Researcher: The target is probable N-acetyl-alpha-D-glucosaminyl L-malate deacetylase 2 from Bacillus anthracis: MKNERHVLIVFPHPDDESYCVAGTILAYTQRNVPLTYVCLTLGEMGRAMGNPPFATRESLYAIREKELKRATNILGIKDLRMMGYRDKTLEFETPGELRRVIQKCVEELNPSLVISFYPGYAVHPDHDATGEAVAEALATIPENKRPTFYAVAFANNHEAEIGPPHVKNEVKEYVPKKLEALQAHASQFATKVTELKREYEDGVTETVEWLEREPFWIYPFKDKNK

The starting design is a 78-residue minibinder: QKESGMTRKERRKRNLKNLKMKGYHLNYFADELKEAQEAYANSDEDSREEDRENLQEAKRDFERALAKFLKALAEFLQ

This is the structural model for those sequences.
């Protein structure tokens, strides 16, 4: 993995970081690369309440905040920013609001790498709205000063439209910590981690690939004059 | 709101991209609705009220995604 000055990660929901990029985070944080995680909501409109259930609709906000803090501690994240936007409403924000928030973070941190969702290819409206805001914020920066944007995309035949991943980070050495971070999101991943551990021990191909490798697309910014 | 300088061809391409994205969102909420329906169908006395509320929420989410998809389709077909 390339050395980075500062990594900025922007995701809408608690658990996105552990689900999508836990091994990549650990690779940076264990090398003492400065890393900031901006989490836009606390996922309070999620339907998963634990298995067996231990949260209610009223308590889920506080439970997911605690879970996020545990997961980010496991991942070695020292700069977690919880922005307080409401879950399932990011697409309804005033045009430019999320962009300006992200621009402010980029100006403050001067990151060399930004990680978020690929706009239009992340299946959930909050994912796509977040990725779009990141792309818009970074597009205002001259190409020679713009951070690289590693975008996460998945499902729905997206490679036919955006091609194969440009980067696959090998994160096998971090799999135990990835599973631990996922398990910290207990309301969302109650029994799923037990299944993932079993499948991993059994060498289930899809599970091994998902845990050991983290794919990214390098977001293609357009020329400003074209 | 119209962006100055945008050609008809560029607007059609943007509208197609938006339509495809709304299709992905619609599919996501269709899967969520299916899961909520199954959870409610398998509910017991302890979980029934929560599962019913989750099902109603999934229905509303799906209906909103469908409305957005239909709007994007109409714009693309103009």
């Amino acid at each position: 993995m390339k050395n980075e000055r500062h990594v900025l990660i922007v995701f809408p929901h608690p658990d996105d970081e552990s689900y999508c990029v836990a091994g990549t985070i650990l690779a940076y944080t264990q090398r003492n690369v400065p890393l900031t995680y901006v989490c836009l909501t606390l996922g309070e409109m999620g339907r998963a309440m634990g298995n067996p259930p231990f949260a209610t609709r009223e308590s889920l906000y506080a439970i997911r905040e605690k879970e996020l803090k545990r997961a980010t501690n496991i991942l070695g994240i020292k700069d977690l920013r919880m922005m307080g936007y409401r879950d399932k409403t990011l697409e309804f924000e005033t045009p430019g609001e999320l962009r300006r928030v992200i621009q402010k973070c980029v100006e403050e941190l001067n990151p060399s790498l930004v990680i978020s969702f690929y706009p239009g290819y992340a299946v959930h409206p909050d994912h796509d709205a977040t990725g779009e805001a990141v792309a818009e914020a970074l597009a205002t920066i001259p190409e020679n000063k713009r951070p690289t944007f590693y975008a996460v995309a998945f499902a729905n035949n997206h490679e036919a439209e955006i091609g194969p991943p440009h980067v696959k980070n090998e994160v096998k050495e971090y799999v135990p910590k990835k599973l631990e971070a996922l398990q910290a999101h207990a309301s969302q991943f109650a029994t799923k981690v037990t299944e993932l551990k079993r499948e991993y021990e059994d060498g289930v191909t899809e599970t091994v690939e998902w845990l050991e490798r983290e794919p990214f697309w390098i977001y293609p910014f357009k020329d400003k004059n074209k | 709101q119209k962006e100055s300088g945008m050609t008809r061809k560029e607007r059609r391409k943007r509208n197609l991209k938006n339509l495809k994205m709304k299709g992905y969102h619609l599919n996501y909420f269709a899967d969520e609705l299916k899961e909520a329906q199954e959870a409610y169908a398998n509910s017991d006395e302890d979980s029934r009220e929560e599962d019913r509320e989750n099902l109603q929420e999934a229905k509303r989410d799906f209906e909103r995604a469908l409305a957005k998809f239909l709007k994007a389709l109409a714009e693309f077909l103009q």

Where does it sit?

Modeller: Mostly against target loops. On binder helix 1, M21, Y24, H25, Y28 and F29 cover a patch formed by target G120, Y121, V123, H124, P125 and D128. Salt bridges surround it: binder K20 and E32 pair with target E161 and R47, while on helix 2, E57 pairs with target R57, D61 with R47 and K88, and K68 with E91. All structures and outcomes here are computed, with each verdict resting on a predicted interface's score rather than an assay.

Researcher: What does Y24->T do?

Modeller: Predicted affinity is lower. The tyrosine rests against target Y121, whereas the threonine design cannot be placed reliably on the target. Without a trustworthy structure the cause is unclear, and the starting design remains the parent.

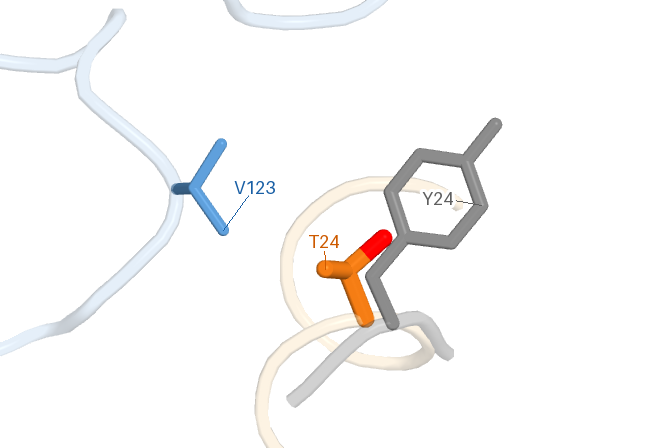
Y24->T near target V123, with the old binder laid onto the new pose, the old side chain gray, the new one orange and the target blue. Each close-up shows one of several predicted models, with close polar atoms joined by dashes; the text goes by what most predictions agree on, which may be fewer bonds.

Researcher: And K20->N?

Modeller: Predicted binding is about the same. The salt bridge to target E161 becomes a hydrogen bond, and binder K17 and E50 pick up contacts elsewhere. The charge seems dispensable, but the parent keeps its lysine.

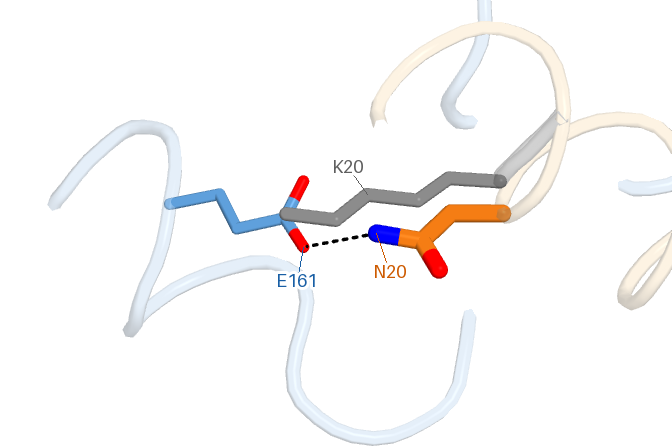
K20->N beside target E161.

Researcher: How does F29->Y fare?

Modeller: It is predicted to diminish binding, so F29 stays. Either ring lies against target P125, but binder H25 loses target H124 and K68 loses its salt bridge to target E91, although binder R64 gains target F92. The added hydroxyl may alter how the helices settle.

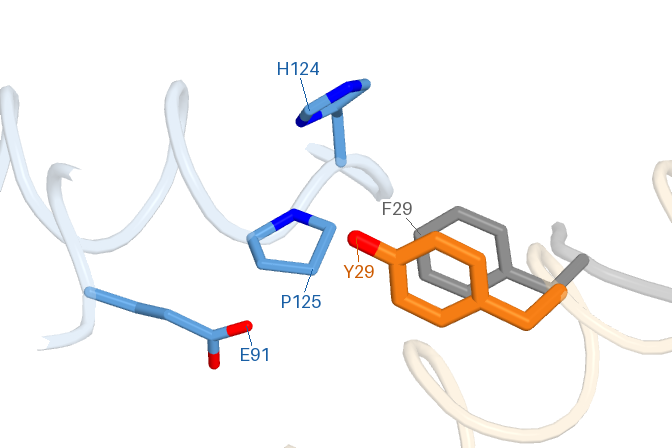
F29->Y with target E91, H124 and P125.

Researcher: What about N27->D on helix 1?

Modeller: The predicted effect is neutral, and it is not kept. Neither side chain has a lasting target contact, which may be why the new charge is tolerated. Target V123 trades binder Y28 for H25, and binder E57 gains a salt bridge to target K88.

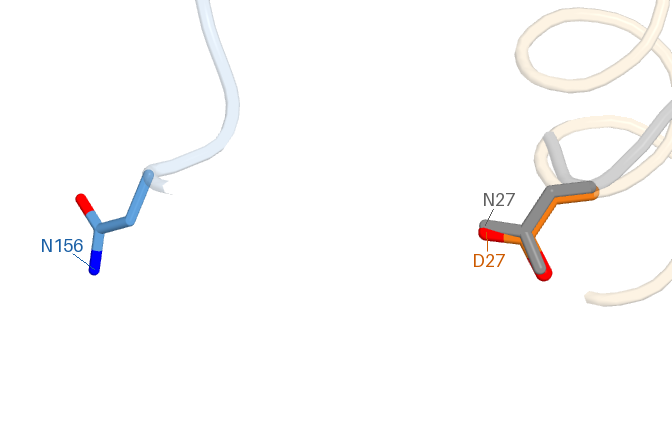
N27->D near target N156.

Researcher: And D46->E, in the binder's loop?

Modeller: It is level with the parent by the score, so D46 remains. Glutamate lengthens the side chain with the same charge, and neither acid engages the target. Binder R64 gains contacts with target K88 and F92, to no evident benefit.

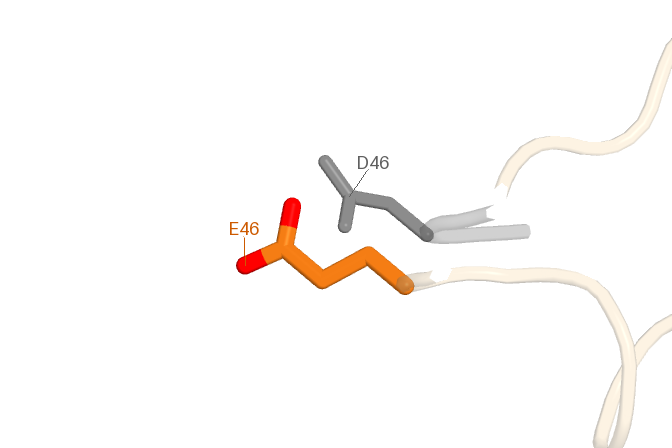
D46->E, with no target residue close enough to draw.

Researcher: What happens with M21->I?

Modeller: Predicted affinity hardly moves, and the parent stands. Methionine spans target G120 and D128, while the shorter, branched isoleucine reaches only G120. Gains and losses elsewhere may offset each other, as when target R47 pairs with binder E35 and releases D61.

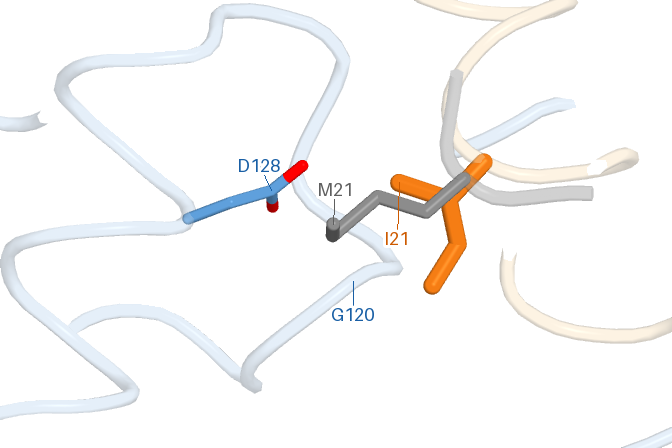
M21->I with target G120 and D128.

Researcher: What does Y28->M give?

Modeller: This design is expected to be a weaker binder and is dropped. Y28 lies across target V123 and H124, and with methionine no dependable binding arrangement emerges. A flexible chain may be a poor substitute for a broad, rigid ring on this surface.

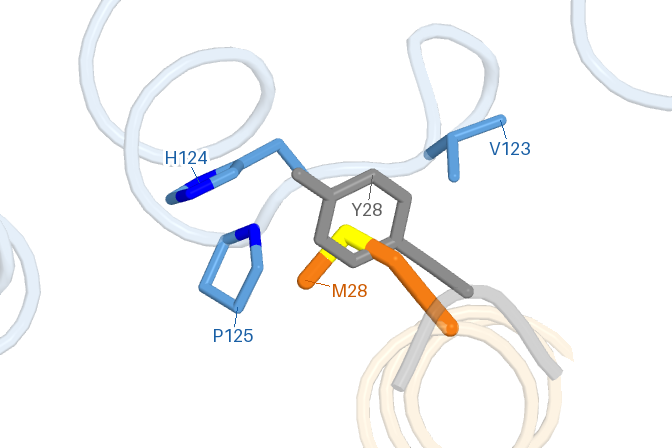
Y28->M with target V123, H124 and P125.

Researcher: And E50->F on helix 2?

Modeller: That replacement is predicted to boost binding. Glutamate only grazes target M49 and R57, whereas phenylalanine settles against M49. An aromatic ring suits methionine's nonpolar, sulfur-containing side chain, which plausibly explains the gain. This design becomes the parent.

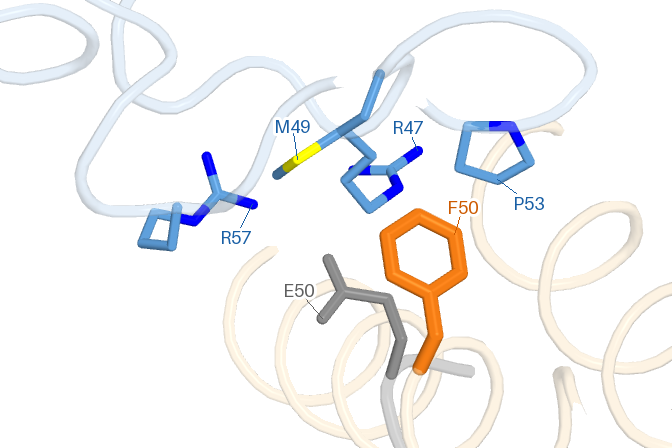
E50->F with target R47, M49, P53 and R57.

Researcher: On that parent, what does Y24->Q do?

Modeller: Expected binding is essentially unchanged, so it is not adopted. Here Y24 contacts target Y121 and A155 and hydrogen-bonds to the backbone of N156, while glutamine merely brushes that region. Binder K20 loses its salt bridge, but new contacts, including binder K22 with target E91 and F50 with target P53, may compensate.

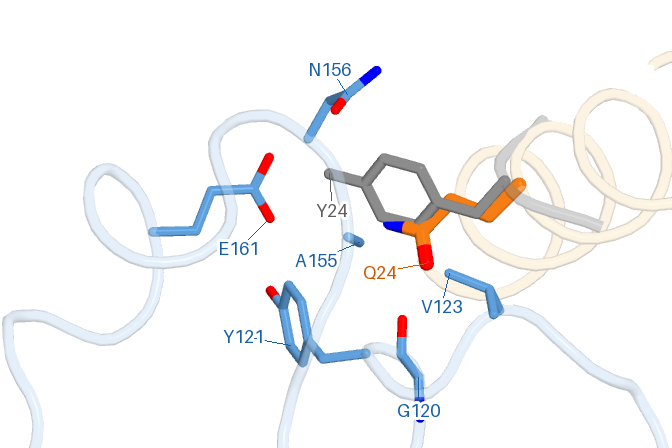
Y24->Q among target G120, Y121, V123, A155, N156 and E161.

Researcher: How about A58->Q on helix 2?

Modeller: It is neither superior nor inferior by the score. Alanine sits at the edge of target R47, and glutamine finds no stable partner. The binder shifts, with Y24 leaving target Y121 and A155 for H158, and Y28 meeting target M45. The parent retains A58.

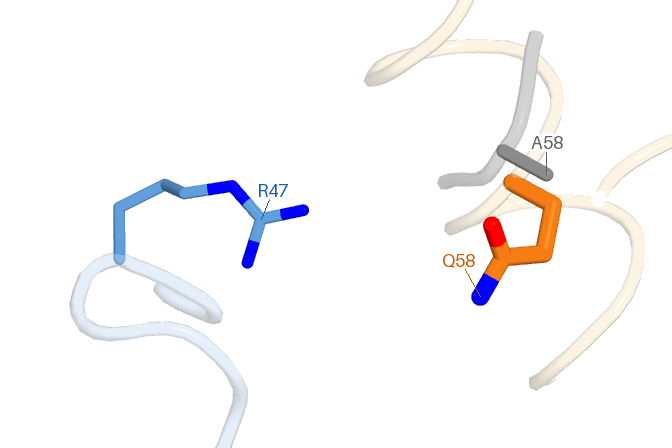
A58->Q near target R47.

Researcher: And M21->K?

Modeller: Predicted affinity is similar, and M21 stays. Lysine preserves the contacts with target G120 and D128, probably through its long hydrocarbon stem, and adds a salt bridge to target E132. An extra ion pair need not help, since both charges must give up some water to meet.

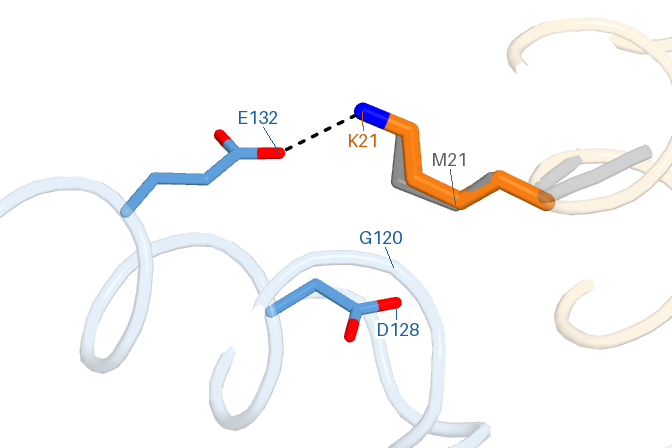
M21->K with target G120, D128 and E132.

Researcher: What comes of Y24->V?

Modeller: No real change in binding is predicted. Valine rests on target V123 in place of the tyrosine's contacts with Y121, A155 and N156. Binder K20 loses its salt bridge to target E161, while K22 gains one to target E91. The parent is unchanged.

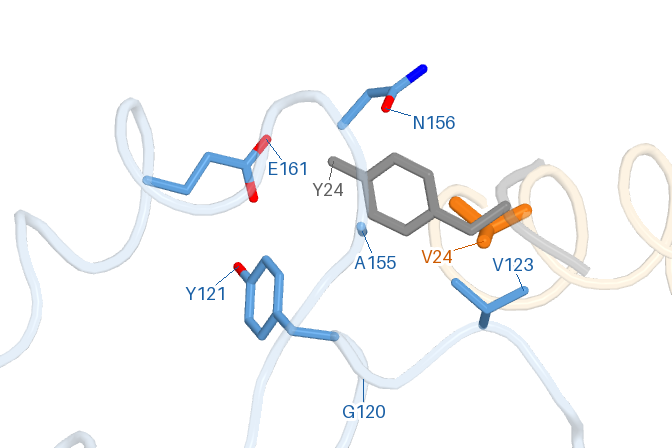
Y24->V among target G120, Y121, V123, A155, N156 and E161.

Researcher: What about F76->Y on helix 2?

Modeller: The predicted effect is negligible, so F76 is retained. Neither ring holds a target contact. New interactions appear elsewhere, between binder Y24 and target E161 and between binder E57 and target K88, without changing the verdict.

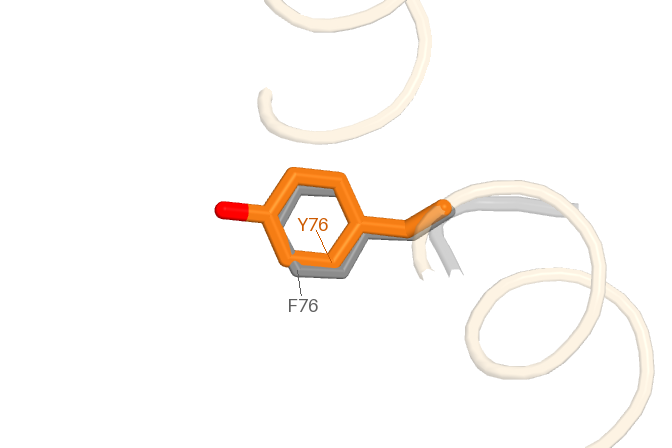
F76->Y, with no target residue near enough to show.

Researcher: And Y24->D?

Modeller: Predicted affinity is higher, and D24 joins F50 in the parent. Aspartate gives up the tyrosine's packing and backbone hydrogen bond, only skimming target G120, V123, A155 and N156. Binder F50 gains target P53, but it also does so with Q24, which brings no benefit, so the contacts do not explain this result. Small size alone is no explanation either, given valine's neutral outcome and threonine's loss on the starting design.

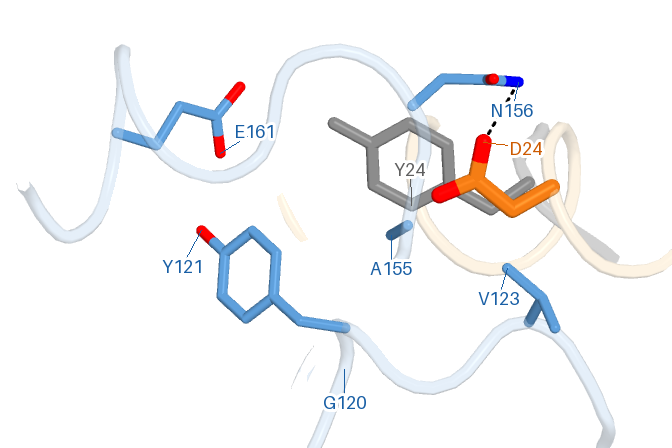
Y24->D among target G120, Y121, V123, A155, N156 and E161.

Researcher: What does N54->S do on helix 2?

Modeller: The predicted effect is positive, and S54 is carried forward. In the parent, asparagine leans against target R47, whereas serine hydrogen-bonds to it. Binder E32 adds a backbone hydrogen bond with the same arginine, and K17 meets target Y121. The smaller polar side chain may let R47 settle where it can form these bonds.

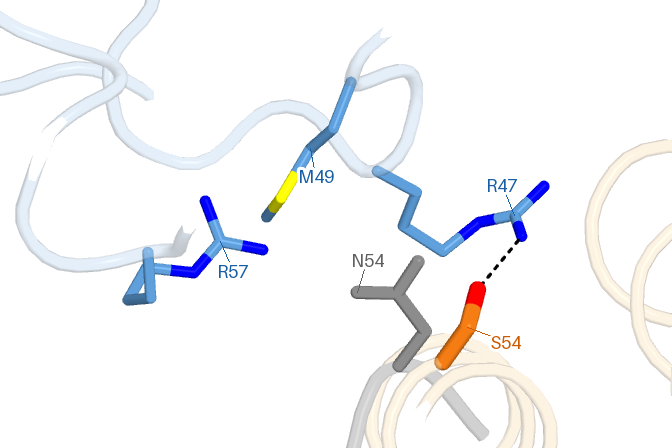
N54->S with target R47, M49 and R57.

Researcher: And K17->F on helix 1?

Modeller: It is expected to bind about as well as the parent, which keeps K17. Lysine already lies against target Y121, and phenylalanine adds G120. Other contacts appear too, but binder F50 loses target P53 and A58 loses target R47, perhaps cancelling any gain.

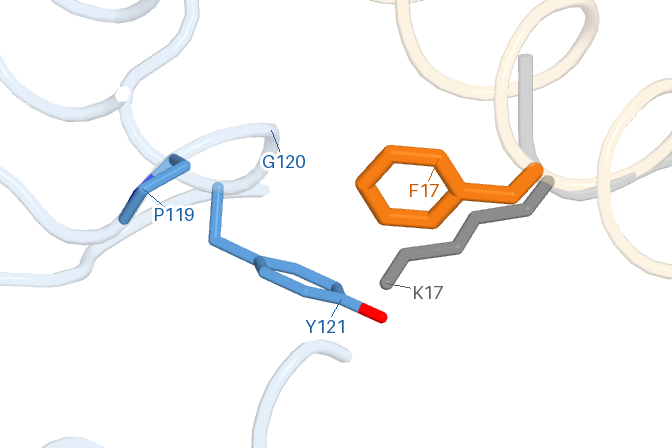
K17->F with target P119, G120 and Y121.

Researcher: Which design is best overall?

Modeller: The one carrying E50->F, Y24->D and N54->S: QKESGMTRKERRKRNLKNLKMKGDHLNYFADELKEAQEAYANSDEDSREFDRESLQEAKRDFERALAKFLKALAEFLQ

It is far superior to the start by the score, though its predicted interface is only moderately confident.

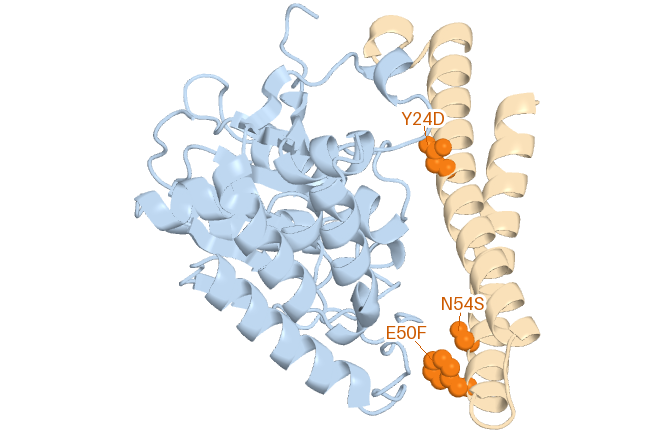
The final complex, with the target pale blue, the binder pale orange, and the changed side chains D24, F50 and S54 as orange spheres.

Researcher: What does this target want from a binder?

Modeller: On helix 1, the predictions favor rings over target V123, H124 and P125, supplied by binder H25, Y28 and F29, with H25 also hydrogen-bonding to target D128. They argue against methionine at 28 and tyrosine at 29. Binder position 24 needs no ring: aspartate is favored for unclear reasons, glutamine and valine are tolerated, and threonine is disfavored, at least in the starting design.

On helix 2, they favor a nonpolar ring at 50 against target M49 and P53, and a small hydrogen-bonding side chain at 54 beside target R47. Salt bridges complete the modelled interface, from binder E32, E57, D61 and K68 to target R47, R57, K88 and E91 respectively, although no replacement tests them directly.

Binder positions 17, 20, 21 and 58 accept the alternatives tried without predicted gain, as do 27, 46 and 76, which lack steady target contacts. The predictions therefore favor preserving the central rings and fitting helix 2 closely to the target loop that carries R47, M49 and P53.